# Changing a minibinder against UreE

The target is the urease accessory protein UreE from Ideonella.

Target sequence: MLHLSKRIPQGQGLAAALLRRAPSLALDWATRQKSRFDARLSSDEHVGVFLPRGHVLRGGDVLVAEDGRLVRVVAADEAVCVVTAPASLGPAEAAHALMRGAYHLGNRHVMLSLQSGRLVMEPDAVLGEMLQGLGLVVTEAREPFEPEGGAYGEHRSGHEHGHGHGHHHHHGGGHTHHHA

Starting minibinder: GEVDFDNMSEEEIDEFFNKEFDEIKKHMGESDMEEFYELKGEYYSVRELEDPELKRILYKGVNRRLQEFLKKLKAQ

Here is the predicted structure of the unmutated complex.
């Protein structure tokens, strides 16, 4: 079984010639969050993926085997909900409606793909009803799902545990300045 | 054969690939020219990488494809 233990984000630094014949590995979002898993390449070869914890695979990433073979990661089509504004709204009102939807979903810690004119999320009937109540259109679809990474990047978002960091630098005063 | 690129200098690696490309030329015909230059392009792409560990790993991949091509040519 071939072992893939090195990731090159977005194949950065690799010439297109090196990737031309590379097989692909189509993975859904749930799997792309795992550090260890088995999968099958587009060539039907069985492979094992062994990555450091805290790394997330994105479509376009390249995995490197110990024998020098390259594998292209592809975000597989999967069930999603697509959130859009009603067609009756003008552009400014549509953008505002989507911003309100994203705000409320963000408050609920929902992983979102933020795109021009649309939001994409994992299927959720309860959240769908909430969004419809805000006047948004919710449609089921199948497509790749690539939710937004953390503000400091994917390596950092899961790294900072609550080790009390920052608390000993805060002083009283009753007001806390929040930076995002 | 398995080549130990990790214990070779860049000059030794260049010398190895130059010899292998010359060997291919001895067996190739006009119909093989596109694949030959494609393979050379892959080699040069790896050679230009800055990360020495990654270069050594990817040289193994290029050599694998090279040897498969040479084996095909010799079986004709």

All structures and shifts in binding described here were computed, and none was checked by experiment.

## Opposite the target's Asp67 and Arg21

Trial 1 made the change R64E in the binder's helix 3, and the prediction was a large loss in affinity. Arg64 had formed a salt bridge with the target's Asp67, despite lying near the target's positive Arg69. With glutamate, the binder could not be placed reliably. Facing Asp67 with another negative charge probably cost more than any attraction to Arg69 repaid. The change was dropped.

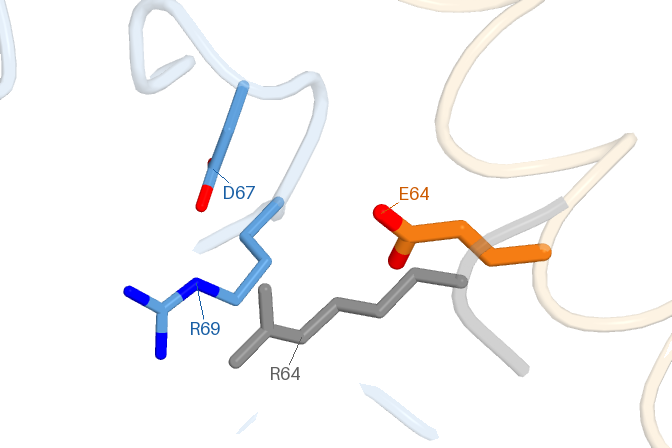
R64E beside the target's Asp67 and Arg69, with the old side chain gray, the new one orange and target residues blue. In every panel, a dashed line is a polar contact in that particular model; a bond that most other predictions lack is treated as absent in the text.

Trial 2 tried R64K, which was predicted to be harmful to binding. Lysine kept the charge but made no lasting contact with the target. The binder's helix 2 contacts also shifted, with Ser45 and Val46 leaving the target's Leu18. Charge alone seemed insufficient, perhaps because lysine lacks arginine's reach and broad hydrogen-bonding tip. Arg64 stayed.

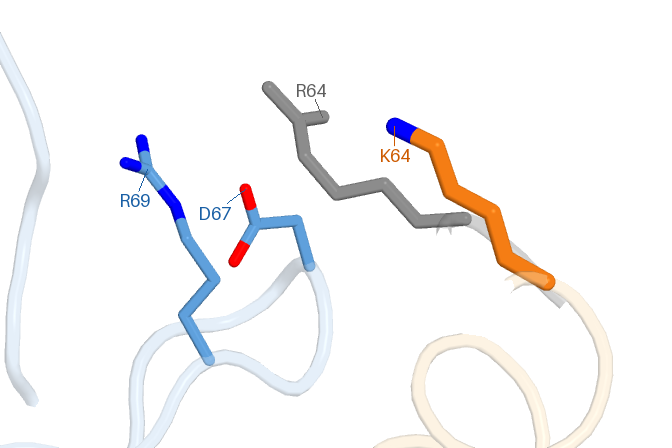
R64K with the target's Asp67 and Arg69.

Trial 3 introduced E35Q in helix 2, and the modelled complex showed impaired binding. Neither side chain held on to the target, and the only new contact was between the binder's Leu49 and the target's Gly13. The contacts did not explain the loss, and Glu35 stayed.

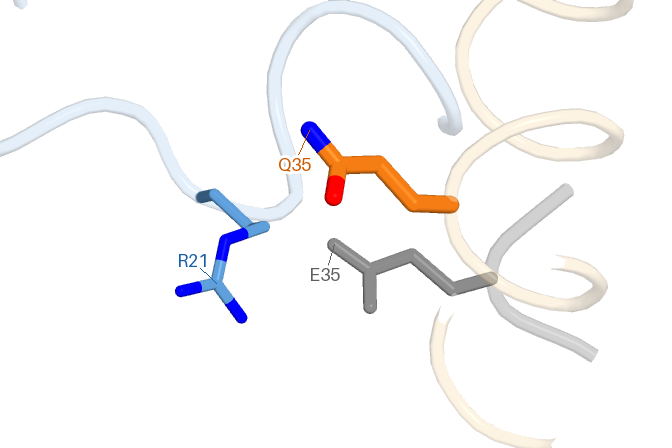
E35Q with the target's Arg21.

## Helix 3 and the target's strands

Trial 4 made I57T, after which predicted binding was essentially unaltered. Isoleucine and threonine both merely grazed the target from Val64 to Gly68. With so little contact at stake, a smaller, more polar side chain apparently mattered little. The starting sequence remained the best design so far.

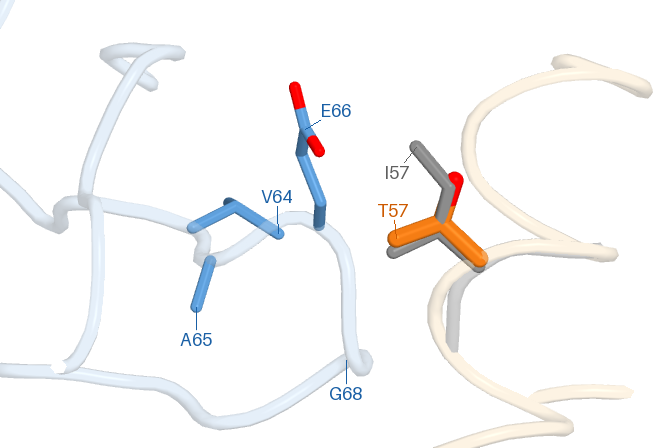
I57T with the target's Val64, Ala65, Glu66 and Gly68.

Trial 5 tested L54V, and the binder was expected to underperform the best design so far. Leu54 had nestled against the target's strand residues Lys6, Ile8 and Val64, whereas the valine variant gave no dependable model of the complex. Valine is shorter and less suited to helices, so it may have left this largely nonpolar patch underfilled. It was discarded.

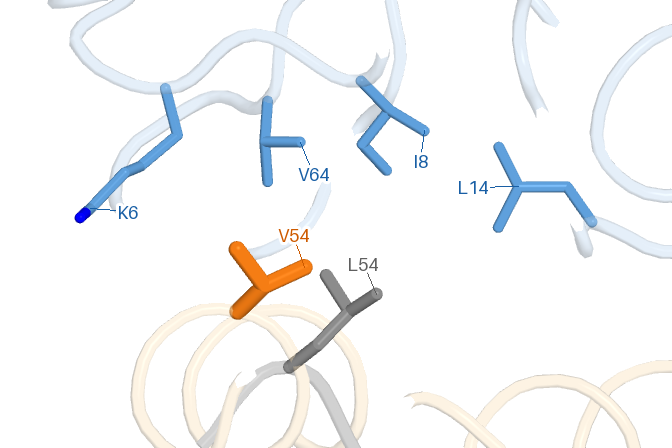
L54V with the target's Lys6, Ile8, Leu14 and Val64.

## Around the target's Leu18 and Gly13

Trial 6 combined E42I in helix 2 with G61H in helix 3, and the computed interface was worse than that of the best design so far. Ile42 kept the glutamate's contact with the target's Ala17 and added Leu18. Where Gly61 had only brushed the target, His61 met Leu18 and Gly68 and hydrogen-bonded to the Gly68 backbone. The binder's Asp51 also paired with the target's Lys6, but its Ser45 and Val46 lost Leu18. The new side chains may have displaced useful packing, though neither could be blamed alone. Both were dropped.

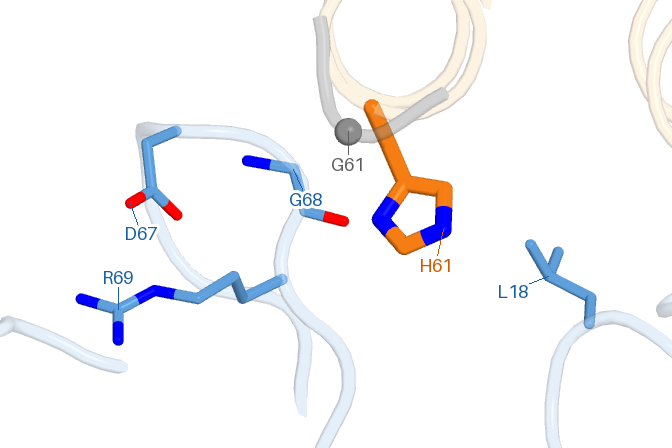
G61H with the target's Leu18, Asp67, Gly68 and Arg69.

Trial 7 made E42N, and the model pointed to a gain in affinity. Glu42 had rested against Ala17 in the target's helix, while Asn42 rested against neighbouring Leu18. A short, uncharged side chain may suit this nonpolar spot better than a carboxylate, which is costly to strip of water. The change was carried forward.

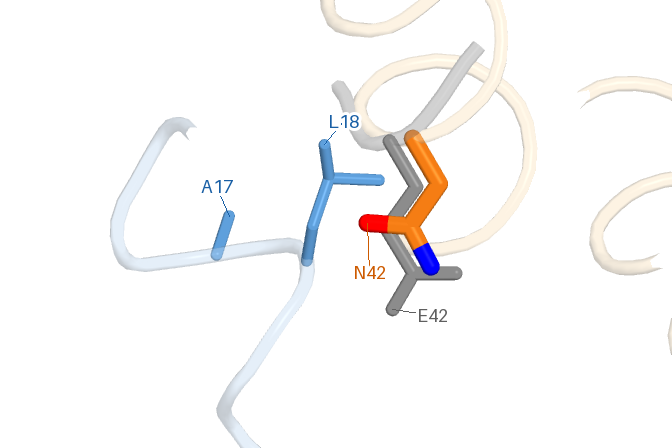
E42N with the target's Ala17 and Leu18.

Trial 8 paired E48V in helix 2 with L49F in the following loop, a combination predicted to be beneficial. Position 48 stayed clear of the target with either residue. Leu49 had skimmed the target's Gly13, but Phe49 lay against Ile8, Gly13 and Leu14. The binder's Ser45 gained packing and a hydrogen bond at the target's Ala15, while it and Val46 left Leu18. The binder's Glu38 traded a salt bridge with the target's Arg21 for contact with Ala17. A flat ring plausibly suited the surface left open by glycine, although the trial did not separate the changes. Both were kept.

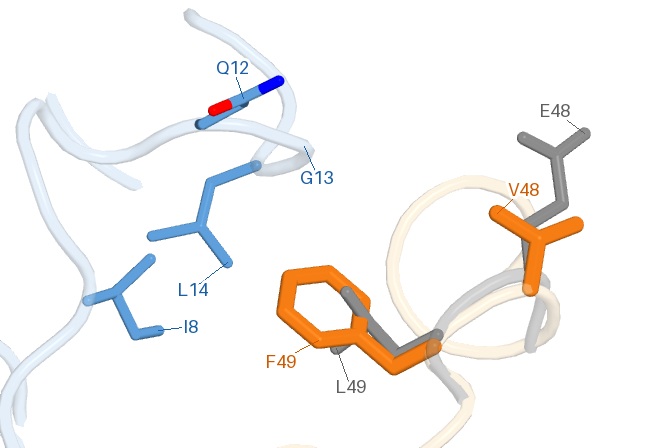
L49F and E48V with the target's Ile8, Gln12, Gly13 and Leu14, the old binder laid onto the new pose.

## Around the target's Lys6

Trial 9 reversed a charge in helix 3 with E53K, and the complex showed weaker predicted binding. Glu53 had formed a salt bridge with the target's Lys6, while Lys53 found no regular partner. The binder's Ile57 and Leu58 also lost the target's Lys6 and Ile8, respectively. Turning attraction into repulsion probably loosened this stretch of helix, so Glu53 stayed.

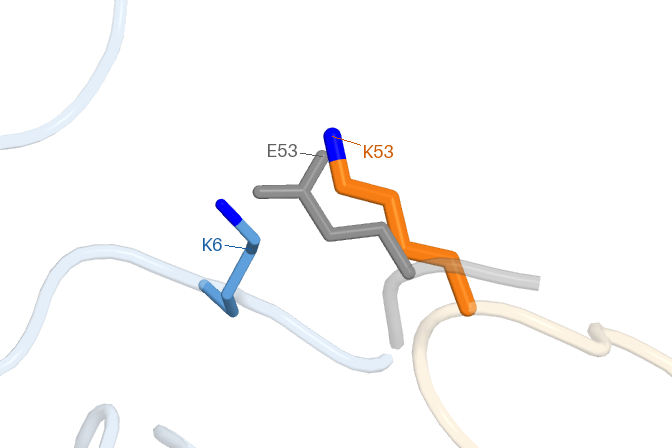
E53K with the target's Lys6.

Trial 10 joined E35K with L54P, and computed binding was greatly reduced. The binder's Glu35 had lightly touched the target's Arg21, and its Leu54 had sat against Lys6 and Ile8. The variant had no trustworthy bound position. Proline could both disturb helix 3 and remove that packing, but Lys35 might also have repelled Arg21. Neither change was kept.

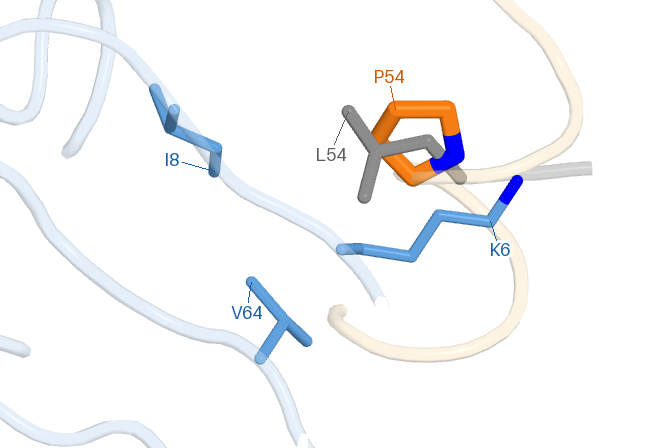
L54P with the target's Lys6, Ile8 and Val64, the variant laid onto the earlier design's pose.

Trial 11 introduced I57W, and the binder was expected to outbind the best design so far. By then Ile57 leaned on the target's Lys6. Trp57 kept that contact and extended across Val64, Ala65 and Glu66. The binder's Asp51 gained a salt bridge with Lys6, its Glu53 pressed against the same lysine, and its Val62 reached the target's Leu18. The broad indole ring probably covered a surface that isoleucine and threonine were too small to span. Trp57 was carried forward.

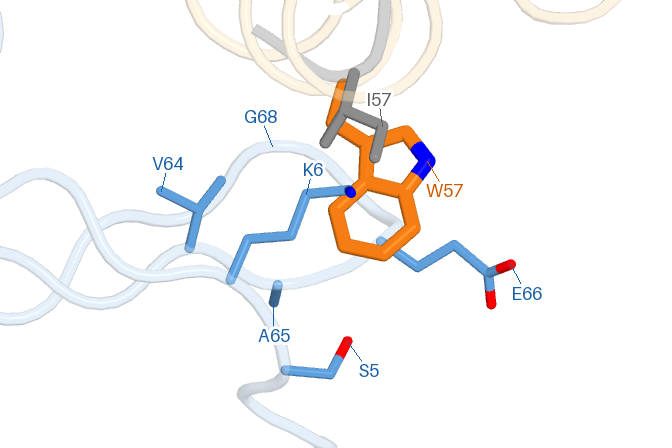
I57W with the target's Ser5, Lys6, Val64, Ala65, Glu66 and Gly68.

## Along helix 3

Trial 12 made R65K, giving a predicted interface about equal to that of the best design so far. Arg65 had lain against the target's Arg21, bringing like charges together, whereas Lys65 touched the target's Leu18. One modest contact seemed to substitute for another, and Arg65 was retained.

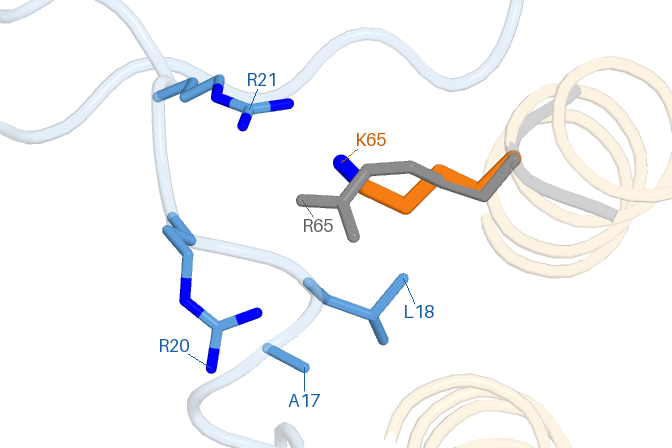
R65K with the target's Ala17, Leu18, Arg20 and Arg21.

Trial 13 combined W57A with E68K, and the forecast was a large loss in affinity. Ala57 kept the target's Glu66 and made a backbone hydrogen bond with Gly68, but gave up Lys6, Val64 and Ala65. The binder's Lys68 lacked the glutamate's faint contact with the target's Arg21. Its Leu58, Val62 and Arg65 also lost their hold on Ile8, Leu18 and Arg21, respectively. Removing the ring was a plausible cause, but the charge reversal could have contributed. Both changes were dropped.

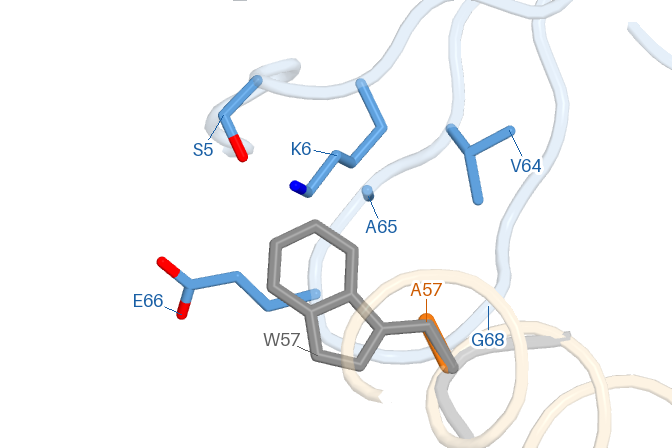
W57A with the target's Ser5, Lys6, Val64, Ala65, Glu66 and Gly68.

Trial 14 tested R64Y, which was predicted to be very harmful to binding. In the best design so far, Arg64 hydrogen-bonded to the backbone of the target's Asp67. Tyrosine did not engage the target. Taken with the glutamate and lysine results, this suggested that the site needed arginine's combination of length, charge and hydrogen-bond donors. Arg64 stayed.

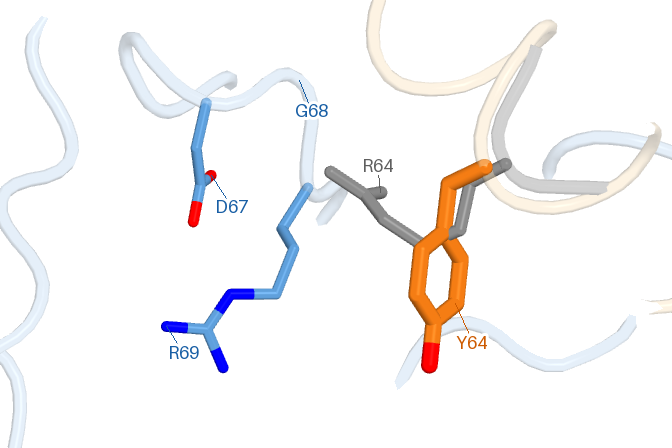
R64Y with the target's Asp67, Gly68 and Arg69.

## The target's Gly13–Ala15 loop and nearby strands

Trial 15 made S45Q in helix 2, and the modelled complex showed impaired binding. Ser45 had fitted against the target's Leu14 and Ala15 and hydrogen-bonded to the Ala15 backbone. Gln45 preserved the Ala15 interactions but lost Leu14. The longer side chain probably fitted less snugly against this loop, so serine was retained.

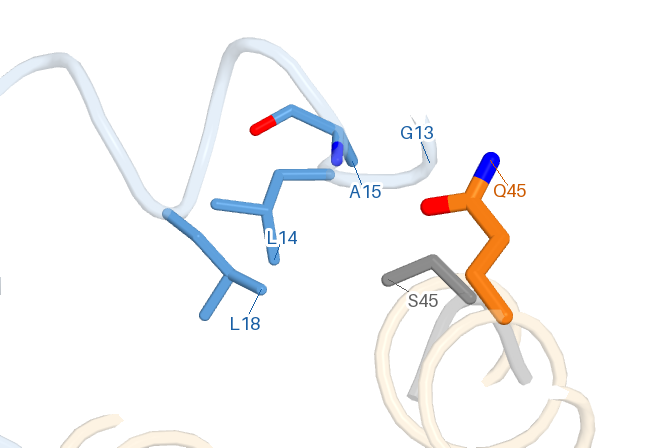
S45Q with the target's Gly13, Leu14, Ala15 and Leu18.

Trial 16 introduced F49A, after which predicted binding was sharply reduced. Phe49 had covered the target's Ile8, Gly13 and Leu14, and with alanine the binder could not be positioned with confidence. This single change supported the inference that the ring was an anchor, though it did not reveal what Val48 contributed. Phe49 stayed.

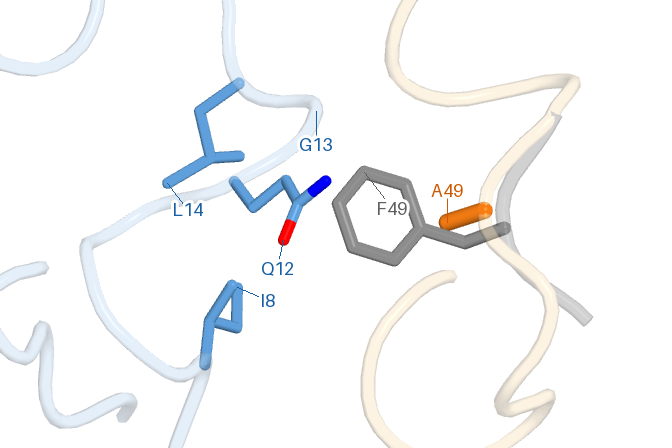
F49A with the target's Ile8, Gln12, Gly13 and Leu14, the variant laid onto the earlier design's pose.

Trial 17 tried W57N, and the binder was expected to fall short of the best design so far. Of the tryptophan's target partners, Lys6, Val64, Ala65 and Glu66, asparagine kept only Glu66. The binder's Val62 and Arg65 also lost the target's Leu18 and Arg21. A small polar side chain apparently could not replace the ring's coverage, and the change was discarded.

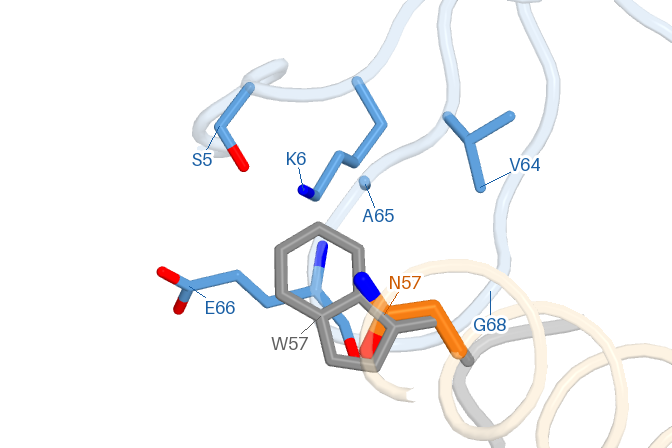
W57N with the target's Ser5, Lys6, Val64, Ala65, Glu66 and Gly68.

## What UreE wants from a binder

The best design overall came from trial 11 and carried E42N, E48V, L49F and I57W. Its interface was modelled with confidence, and its predicted binding was far better than that of the starting design.

Final sequence: GEVDFDNMSEEEIDEFFNKEFDEIKKHMGESDMEEFYELKGNYYSVRVFEDPELKRWLYKGVNRRLQEFLKKLKAQ

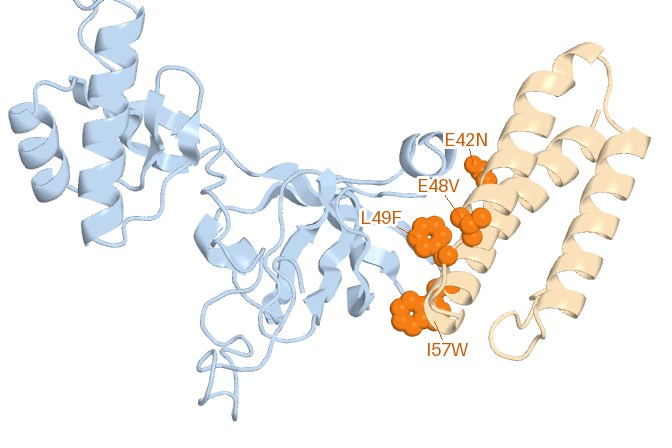
The final complex, with the target pale blue, the binder pale orange and the side chains that differ from the start as orange spheres.

The predictions favor large nonpolar side chains over the target's strands and adjoining loop. The binder's Phe49 covered Ile8, Gly13 and Leu14, its Leu54 met Lys6, Ile8 and Val64, and its Trp57 spanned Lys6 and Val64 to Glu66. The binder's Leu58, never varied, added to this packing.

Around that core, they favor compact polar residues in helix 2, with Asn42 against the target's Leu18 and Ser45 at the Ala15 backbone. They also favor glutamate at binder position 53, which joined Asp51 in pairing with the target's Lys6, and arginine at binder position 64, facing Asp67. Position 65 tolerated either arginine or lysine.

The predictions argue against shrinking binder residues 49, 54 or 57, lengthening residue 45, reversing the charge at 53 or replacing Arg64, even with lysine. They also favor keeping Glu35, although its contacts did not show why.